An antibody Fv against an Hsp20 family protein

An isoleucine set between two glutamates marked one β-strand of the site, putting a hydrophobic side chain in the middle of an acidic stretch. The target was an Hsp20/alpha crystallin family protein from Acidobacteriota, and the binder was an antibody Fv, numbered sequentially along each of its heavy and light chains. All structures and outcomes here were computed from models of the interface, and none was measured.

Target sequence: MARSINRHFQFVGSSKDVRSGQLWYPAADVYQTPDGWVVKVELAGVSAEDVEIEIDGNVLHIAGCRKDRSCSTGVSYQQMEISYSNFEKTLKFPAIIDGAQVEHEFENGLLIIHLHKRS

Starting design: VH: QVQLVQSGAEVKKPGSSVKVSCKASGGSDLRGSVSWVRQAPGQGLEYLGYIIPTYDETNYNEKFKGRVTITADKSTSTAYMELSSLRSEDTAVYYCARLSNRIRLNEPPDLVWGQGTMVTVSS VL: DVVMTQSPLSLPVTLGQPASISCRSSQSLVSSFGFTYLNWFQQRPGQSPRRLIYRVSNLDSGVPDRFSGSGSGTDFTLKISRVEAEDVGVYYCMQSLELISTFGQGTKLEIK

Co-folded model of the target and the binder:
Amino acid sequence: MARSINRHFQFVGSSKDVRSGQLWYPAADVYQTPDGWVVKVELAGVSAEDVEIEIDGNVLHIAGCRKDRSCSTGVSYQQMEISYSNFEKTLKFPAIIDGAQVEHEFENGLLIIHLHKRS
Amino acid sequence: QVQLVQSGAEVKKPGSSVKVSCKASGGSDLRGSVSWVRQAPGQGLEYLGYIIPTYDETNYNEKFKGRVTITADKSTSTAYMELSSLRSEDTAVYYCARLSNRIRLNEPPDLVWGQGTMVTVSS
Amino acid sequence: DVVMTQSPLSLPVTLGQPASISCRSSQSLVSSFGFTYLNWFQQRPGQSPRRLIYRVSNLDSGVPDRFSGSGSGTDFTLKISRVEAEDVGVYYCMQSLELISTFGQGTKLEIK
Repeated sequence: MARSINRHFQFVGSSKDVRSGQLWYPAADVYQTPDGWVVKVELAGVSAEDVEIEIDGNVLHIAGCRKDRSCSTGVSYQQMEISYSNFEKTLKFPAIIDGAQVEHEFENGLLIIHLHKRS
Repeated sequence: QVQLVQSGAEVKKPGSSVKVSCKASGGSDLRGSVSWVRQAPGQGLEYLGYIIPTYDETNYNEKFKGRVTITADKSTSTAYMELSSLRSEDTAVYYCARLSNRIRLNEPPDLVWGQGTMVTVSS
Repeated sequence: DVVMTQSPLSLPVTLGQPASISCRSSQSLVSSFGFTYLNWFQQRPGQSPRRLIYRVSNLDSGVPDRFSGSGSGTDFTLKISRVEAEDVGVYYCMQSLELISTFGQGTKLEIK
């Protein structure tokens, strides 16, 4: 049976402009599909080994860190603006997502999370 | 380290019921899902059903619908499987297994098994 | 119901030689997202089952790299490149695409 989406429900994410050594809050999109949801998170330079997610009811929490792995031999830095620190994102869904099968992939600096409702 | 400790072996008569417990220990709770699987002597694994304890959401294998009830008590971190109207073919080792809702992306979700509970149904 | 069929059901193998176990599902195990939910379990004598491989080819933590999985759609294979004494036991494929998982019949691996 199809479930209607509550139109007053909104996805809530934390977004703050922070410097190195403080949390940063990546941008994220959420898409509903017939079989679940897809979440896209802007995480350029982040490896999957440095990301953890937790599902609690209708909440998806995403946390991790971005590490600076630059080799500086023979270079002179002219401008440094990329944040290399811990990040987090919290997303609320209109339905319970606990028990969903979770898959991920990285594509062009996007972390793509697939939440598949078992049928 | 998460551990699942199941209740002890049981001997039951045909027509009766059995309730097997599965307690999470080691500082973990029952968030995620808890599944029940059985194995008759010398035979393969058979899935009974699961519960998502946080929301008391259950799904049962159709073969056992009407006879199996899976419940959970979040306050004691314990899941239960009750099988009624027992028959001799229900003699099996009953396992619980928990799949975590906390995922590190480069690792598989944790899956932990209980030690198994032998249920013997005989007259 | 998704029926999982394993072959062979009994697999005697000489130590150090490769082993191969086949599993076929009655339906595709591919989700709408394109992921395939086929898993492999090992049960050593007297022990609880242990996950070896999830989603066709991914090794679970602590599983030796002599184990590998492959396949697509409805046909899957578990391989052991060099069988060791501790590999004795029964191996099960399992689909986790549907709410109620189903197992293959099991393949008993024994040392000749």

The first design put arginine in place of light Phe35, in CDR-L1, and predicted affinity fell. An aromatic ring gave way to a flexible, charged side chain, but neither antibody could be placed reliably on the target, so no contact explained the loss. The starting design remained the incumbent.

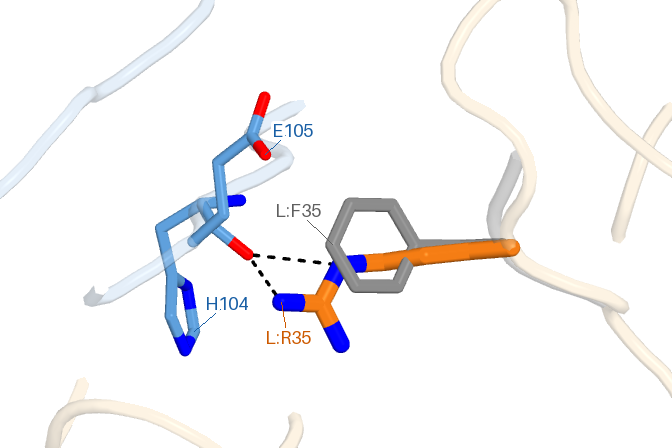
Arginine (orange) in place of light Phe35 (gray), with the old binder laid onto the new pose and target His104 and Glu105 in blue. Here and below, any dashes link polar atoms that lie close in one sampled model; the description keeps to bonds found in a majority of the models.

Arginine in place of heavy Leu105, in CDR-H3, was predicted to be damaging. A charge is costly to bury where a leucine would fit, but with the binding mode uncertain before and after, that explanation was only a possibility. Leucine stayed.

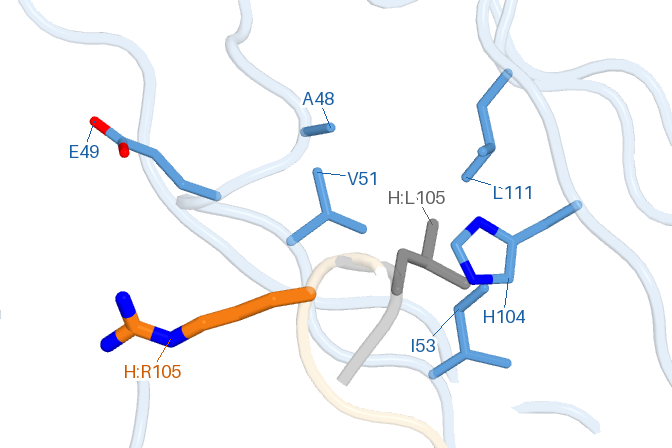
Arginine in place of heavy Leu105, with target Ala48, Val51, Ile53, His104 and Leu111.

Asparagine in place of light Ser31, in CDR-L1, brought a predicted gain. The complex could now be modelled with confidence, and the asparagine hydrogen-bonded to target Gln101 while resting against target His116. Its amide may have reached a partner that the shorter serine could not. This design became the incumbent.

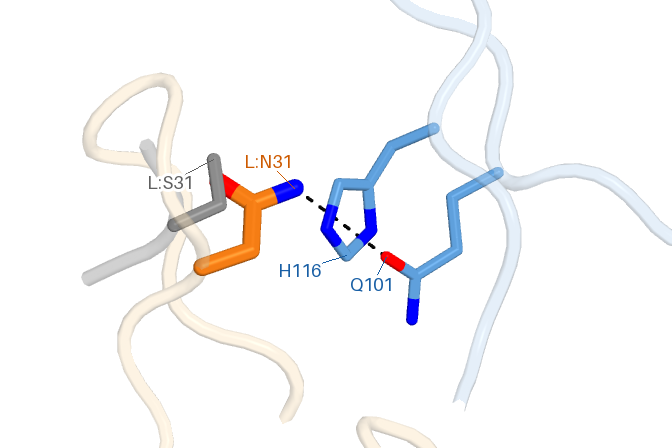
Asparagine in place of light Ser31, with target Gln101 and His116.

Phenylalanines in place of heavy Tyr50, in CDR-H2, and light Leu99, in CDR-L3, together left predicted affinity about level. Heavy position 50 lost a faint contact with target Arg118. Light position 99 still lay against that arginine and gained a backbone hydrogen bond to it, but left target Ser119. Elsewhere, heavy Tyr55 lost its packing on target Asp56, and light Leu97 its backbone bond to target Gln101. Neither change was kept.

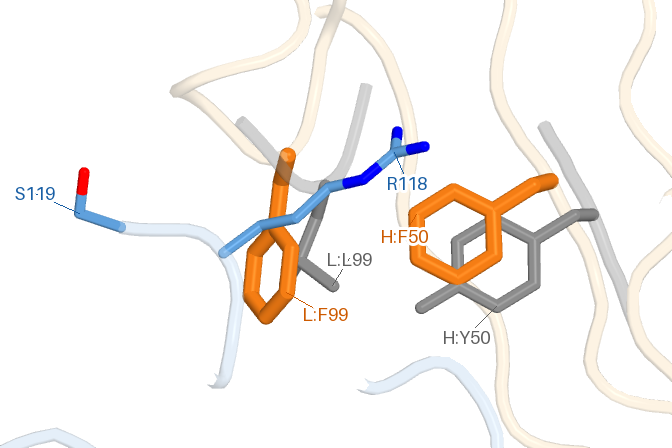
Phenylalanines in place of light Leu99 and heavy Tyr50, with target Arg118 and Ser119.

With lysine in place of heavy Arg31, in CDR-H1, and valine in place of heavy Tyr55, in CDR-H2, predicted affinity rose sharply. The arginine had formed salt bridges with target Glu54 and Asp56, whereas lysine paired with Asp56 alone and lay against it. The tyrosine had covered target Asp56, Gly57 and Ile96, whereas valine met only Ile96. Light Glu98 also gained a backbone hydrogen bond to target Arg118. The smaller hydrophobe may have suited the isoleucine while leaving the aspartate to lysine, but neither change could be credited separately. Both were carried forward.

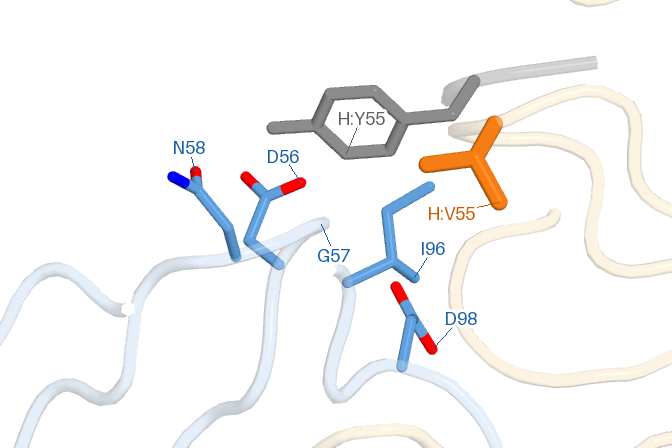
Valine in place of heavy Tyr55, with target Asp56, Gly57 and Ile96.

Isoleucine in place of light Phe33, in CDR-L1, was predicted to be tolerated. It kept the ring's contacts with target His114 and His116 but missed target Val38, and heavy Asn101 lost a hydrogen bond to target Glu54. An aliphatic group apparently served about as well as an aromatic one, and the incumbent stood.

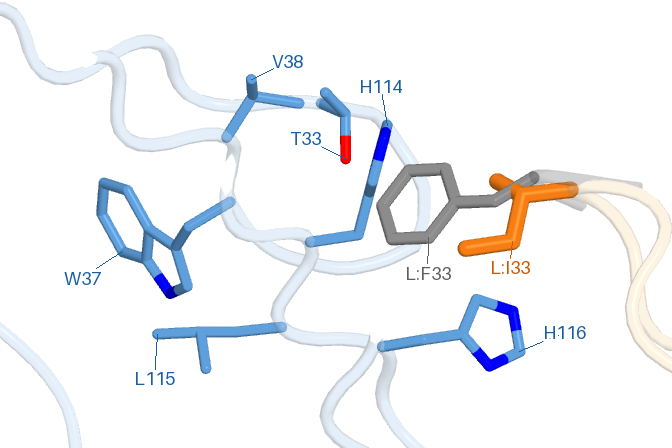
Isoleucine in place of light Phe33, with target Val38, His114 and His116.

Asparagine in place of light Arg55, in CDR-L2, together with glutamate in place of light Ser96, in CDR-L3, gave no clear predicted gain or loss. The arginine's salt bridge with target Glu103 became a hydrogen bond. Light position 96 still bonded to target Gln101 through the backbone, which either residue could supply, while light Asn31 lost its bond to that glutamine. The pair was not retained.

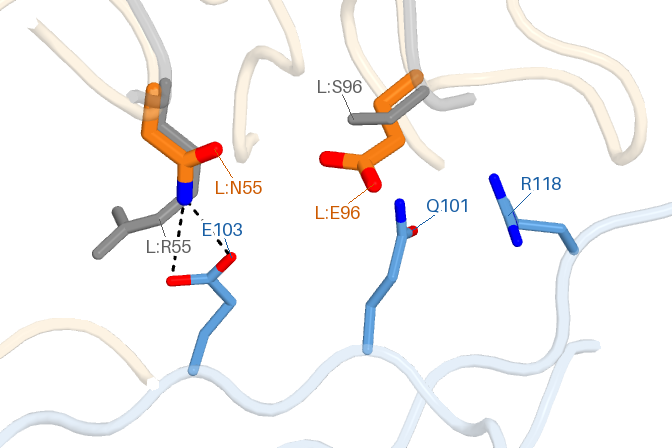
Glutamate in place of light Ser96 and asparagine in place of light Arg55, with target Gln101, Glu103 and Arg118.

Arginine in place of light Leu97, in CDR-L3, left predicted affinity much as it was. Leucine had only grazed target Gln101 and Arg118, and arginine added an equally faint contact with target His116, suggesting a peripheral position. The bond from light Asn31 to target Gln101 disappeared without evident cost. The incumbent kept leucine.

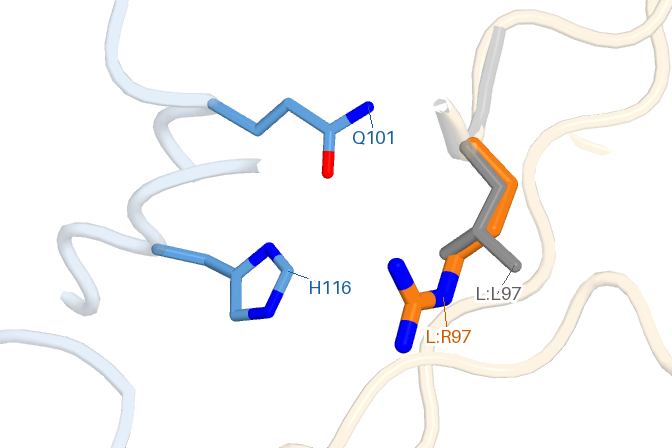
Arginine in place of light Leu97, with target Gln101 and His116.

A design with histidine in place of light Arg55 was predicted to be neutral. Arginine had lain against target Glu103 and paired with its charge, while histidine offered a hydrogen bond. A shorter, largely uncharged side chain seemed sufficient, though it did not displace the incumbent.

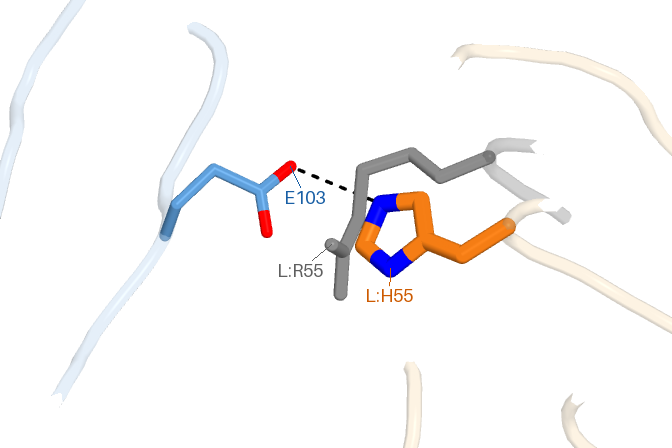
Histidine in place of light Arg55, with target Glu103.

When glutamate stood in place of light Arg55, predicted affinity held steady. The salt bridge was gone, and a negative charge now sat close to target Glu103. Taken with asparagine and histidine, this implied that the bridge contributed little, perhaps because water screened the charges. Arginine remained.

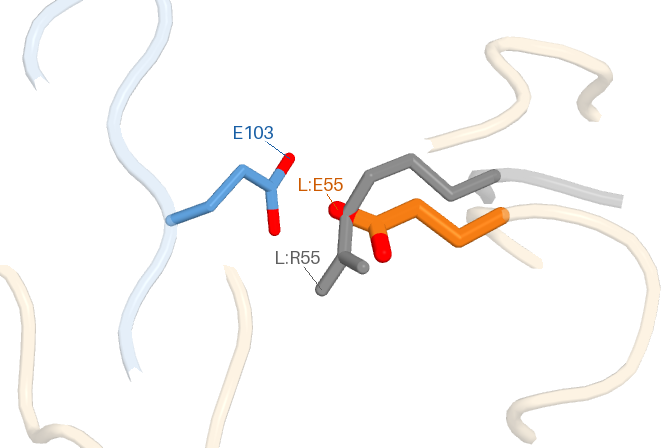
Glutamate in place of light Arg55, with target Glu103.

Valine in place of heavy Thr54, in CDR-H2, produced a predicted loss. Threonine had rested on target Asp56, but valine only brushed target Asp56, Gly57 and Asp98. The two side chains are similar in shape, so a hydroxyl probably suited these acidic surroundings better than a methyl group. Hydrogen bonds from heavy Asn101 to target Glu54 and from light Asn31 to target Gln101 also vanished, although each had been lost before without penalty. Threonine stayed.

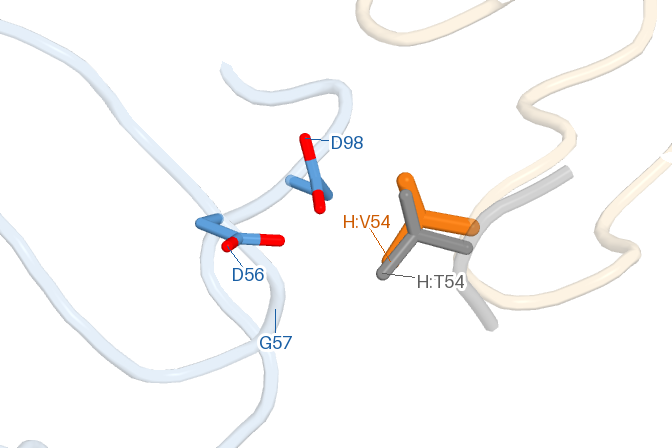
Valine in place of heavy Thr54, with target Asp56, Gly57 and Asp98.

Glycine in place of heavy Arg102, in CDR-H3, was predicted to be severely damaging. Arginine had lain along target Glu54 and formed a salt bridge with it, whereas glycine scarcely reached target Ile53 and Glu54. New contacts from heavy Thr54 to target Asp98 and from heavy Arg104 to target Glu52 did not compensate. Lost charge, lost packing and a more flexible loop could all have contributed. The change was dropped.

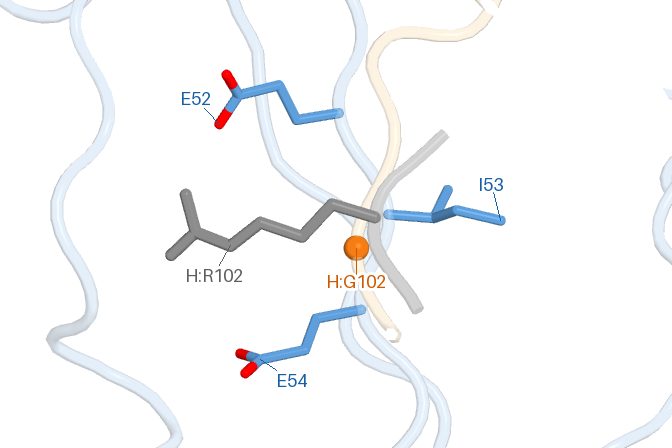
Glycine in place of heavy Arg102, with target Glu52, Ile53 and Glu54.

Threonine in place of heavy Ser33, in CDR-H1, was predicted to be advantageous. Serine had made no consistent contact, and threonine merely skimmed target Gly99, too little to explain the result. Heavy Arg104 gained a hydrogen bond to the backbone of target Glu49, so the added methyl may have acted indirectly by settling the loops. This design became the incumbent.

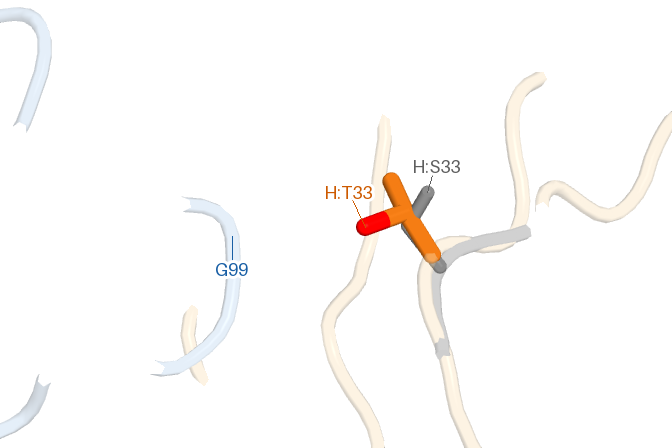
Threonine in place of heavy Ser33, with target Gly99.

Glutamine in place of light Glu98, in CDR-L3, made little difference to predicted affinity. Both residues hydrogen-bonded to target Arg118 through their backbone, which probably explained why the negative charge was dispensable. Glutamate was retained.

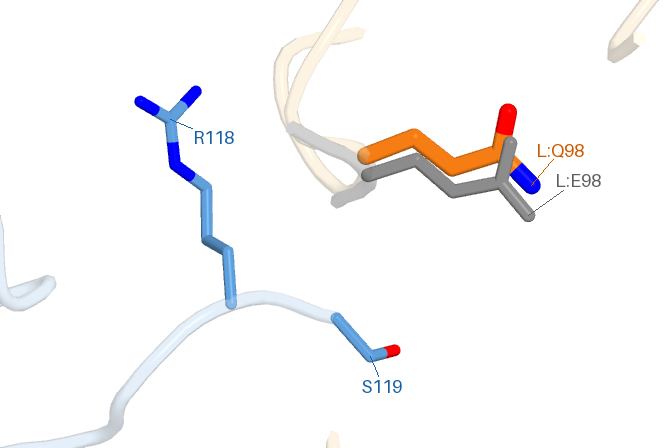
Glutamine in place of light Glu98, with target Arg118 and Ser119.

Phenylalanine in place of light Leu97 was predicted to be tolerated, without a gain. Like leucine, it made only glancing contact with target Gln101 and Arg118. Hydrogen bonds from heavy Arg104 to target Glu49 and from light Asn31 to target Gln101 were lost, suggesting that neither was essential. The incumbent stood.

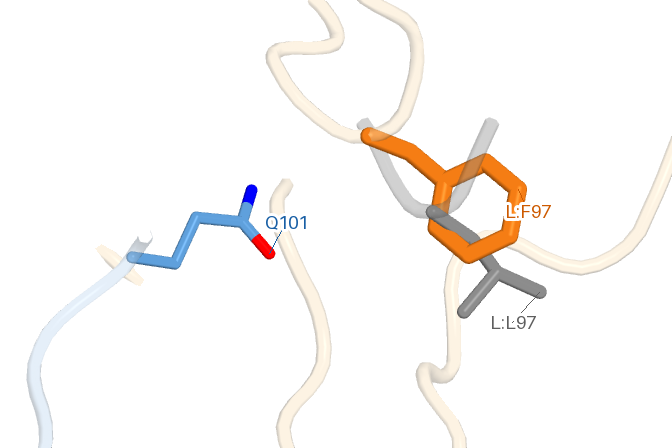
Phenylalanine in place of light Leu97, with target Gln101.

The best design overall carried light Asn31 with heavy Lys31, Thr33 and Val55. Its interface was modelled with confidence, and its predicted affinity was far above that of the start.

Final design: VH: QVQLVQSGAEVKKPGSSVKVSCKASGGSDLKGTVSWVRQAPGQGLEYLGYIIPTVDETNYNEKFKGRVTITADKSTSTAYMELSSLRSEDTAVYYCARLSNRIRLNEPPDLVWGQGTMVTVSS VL: DVVMTQSPLSLPVTLGQPASISCRSSQSLVNSFGFTYLNWFQQRPGQSPRRLIYRVSNLDSGVPDRFSGSGSGTDFTLKISRVEAEDVGVYYCMQSLELISTFGQGTKLEIK

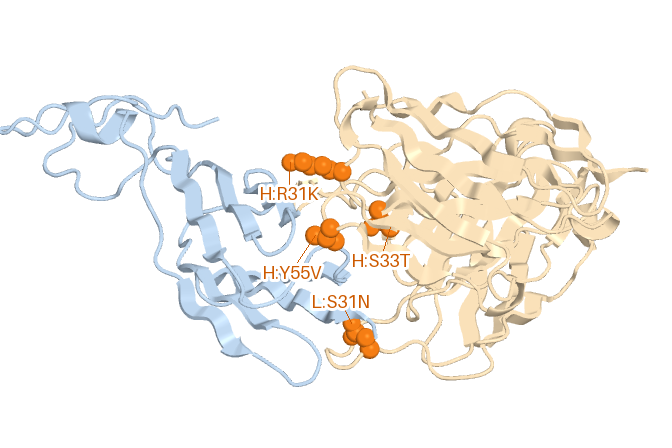
The whole final complex, with the target in pale blue, the binder in pale orange and the side chains that differ from the start as orange spheres.

The predictions favored a binder whose CDR-H3 ran along the target's acidic strand, with heavy Asn101, Ile103 and Leu105 bonding backbone to backbone with target Ile55, Ile53 and Val51. Hydrophobic side chains accompanied this pairing: heavy Ile103 met target Ile53 and Val102, and heavy Leu105 nestled among target Ala48, Val51, Ile53, His104 and Leu111. Positive side chains answered the acids. Heavy Lys31 paired with target Asp56, and heavy Arg102, in the final model, bridged to target Glu52 while lying against Glu54. Nearby, the favored residues were threonines at heavy 33 and 54 and, in company with the lysine, a compact valine at heavy 55 against target Ile96.

On the light chain, the predictions favored asparagine over serine at position 31, near target Gln101, and accepted either hydrophobe tried at position 33. Light positions 55, 97 and 98 were permissive, even toward changes of charge. The changes to avoid were glycine at heavy 102 above all, valine at heavy 54 and, on less certain structural grounds, arginine at heavy 105 or light 35.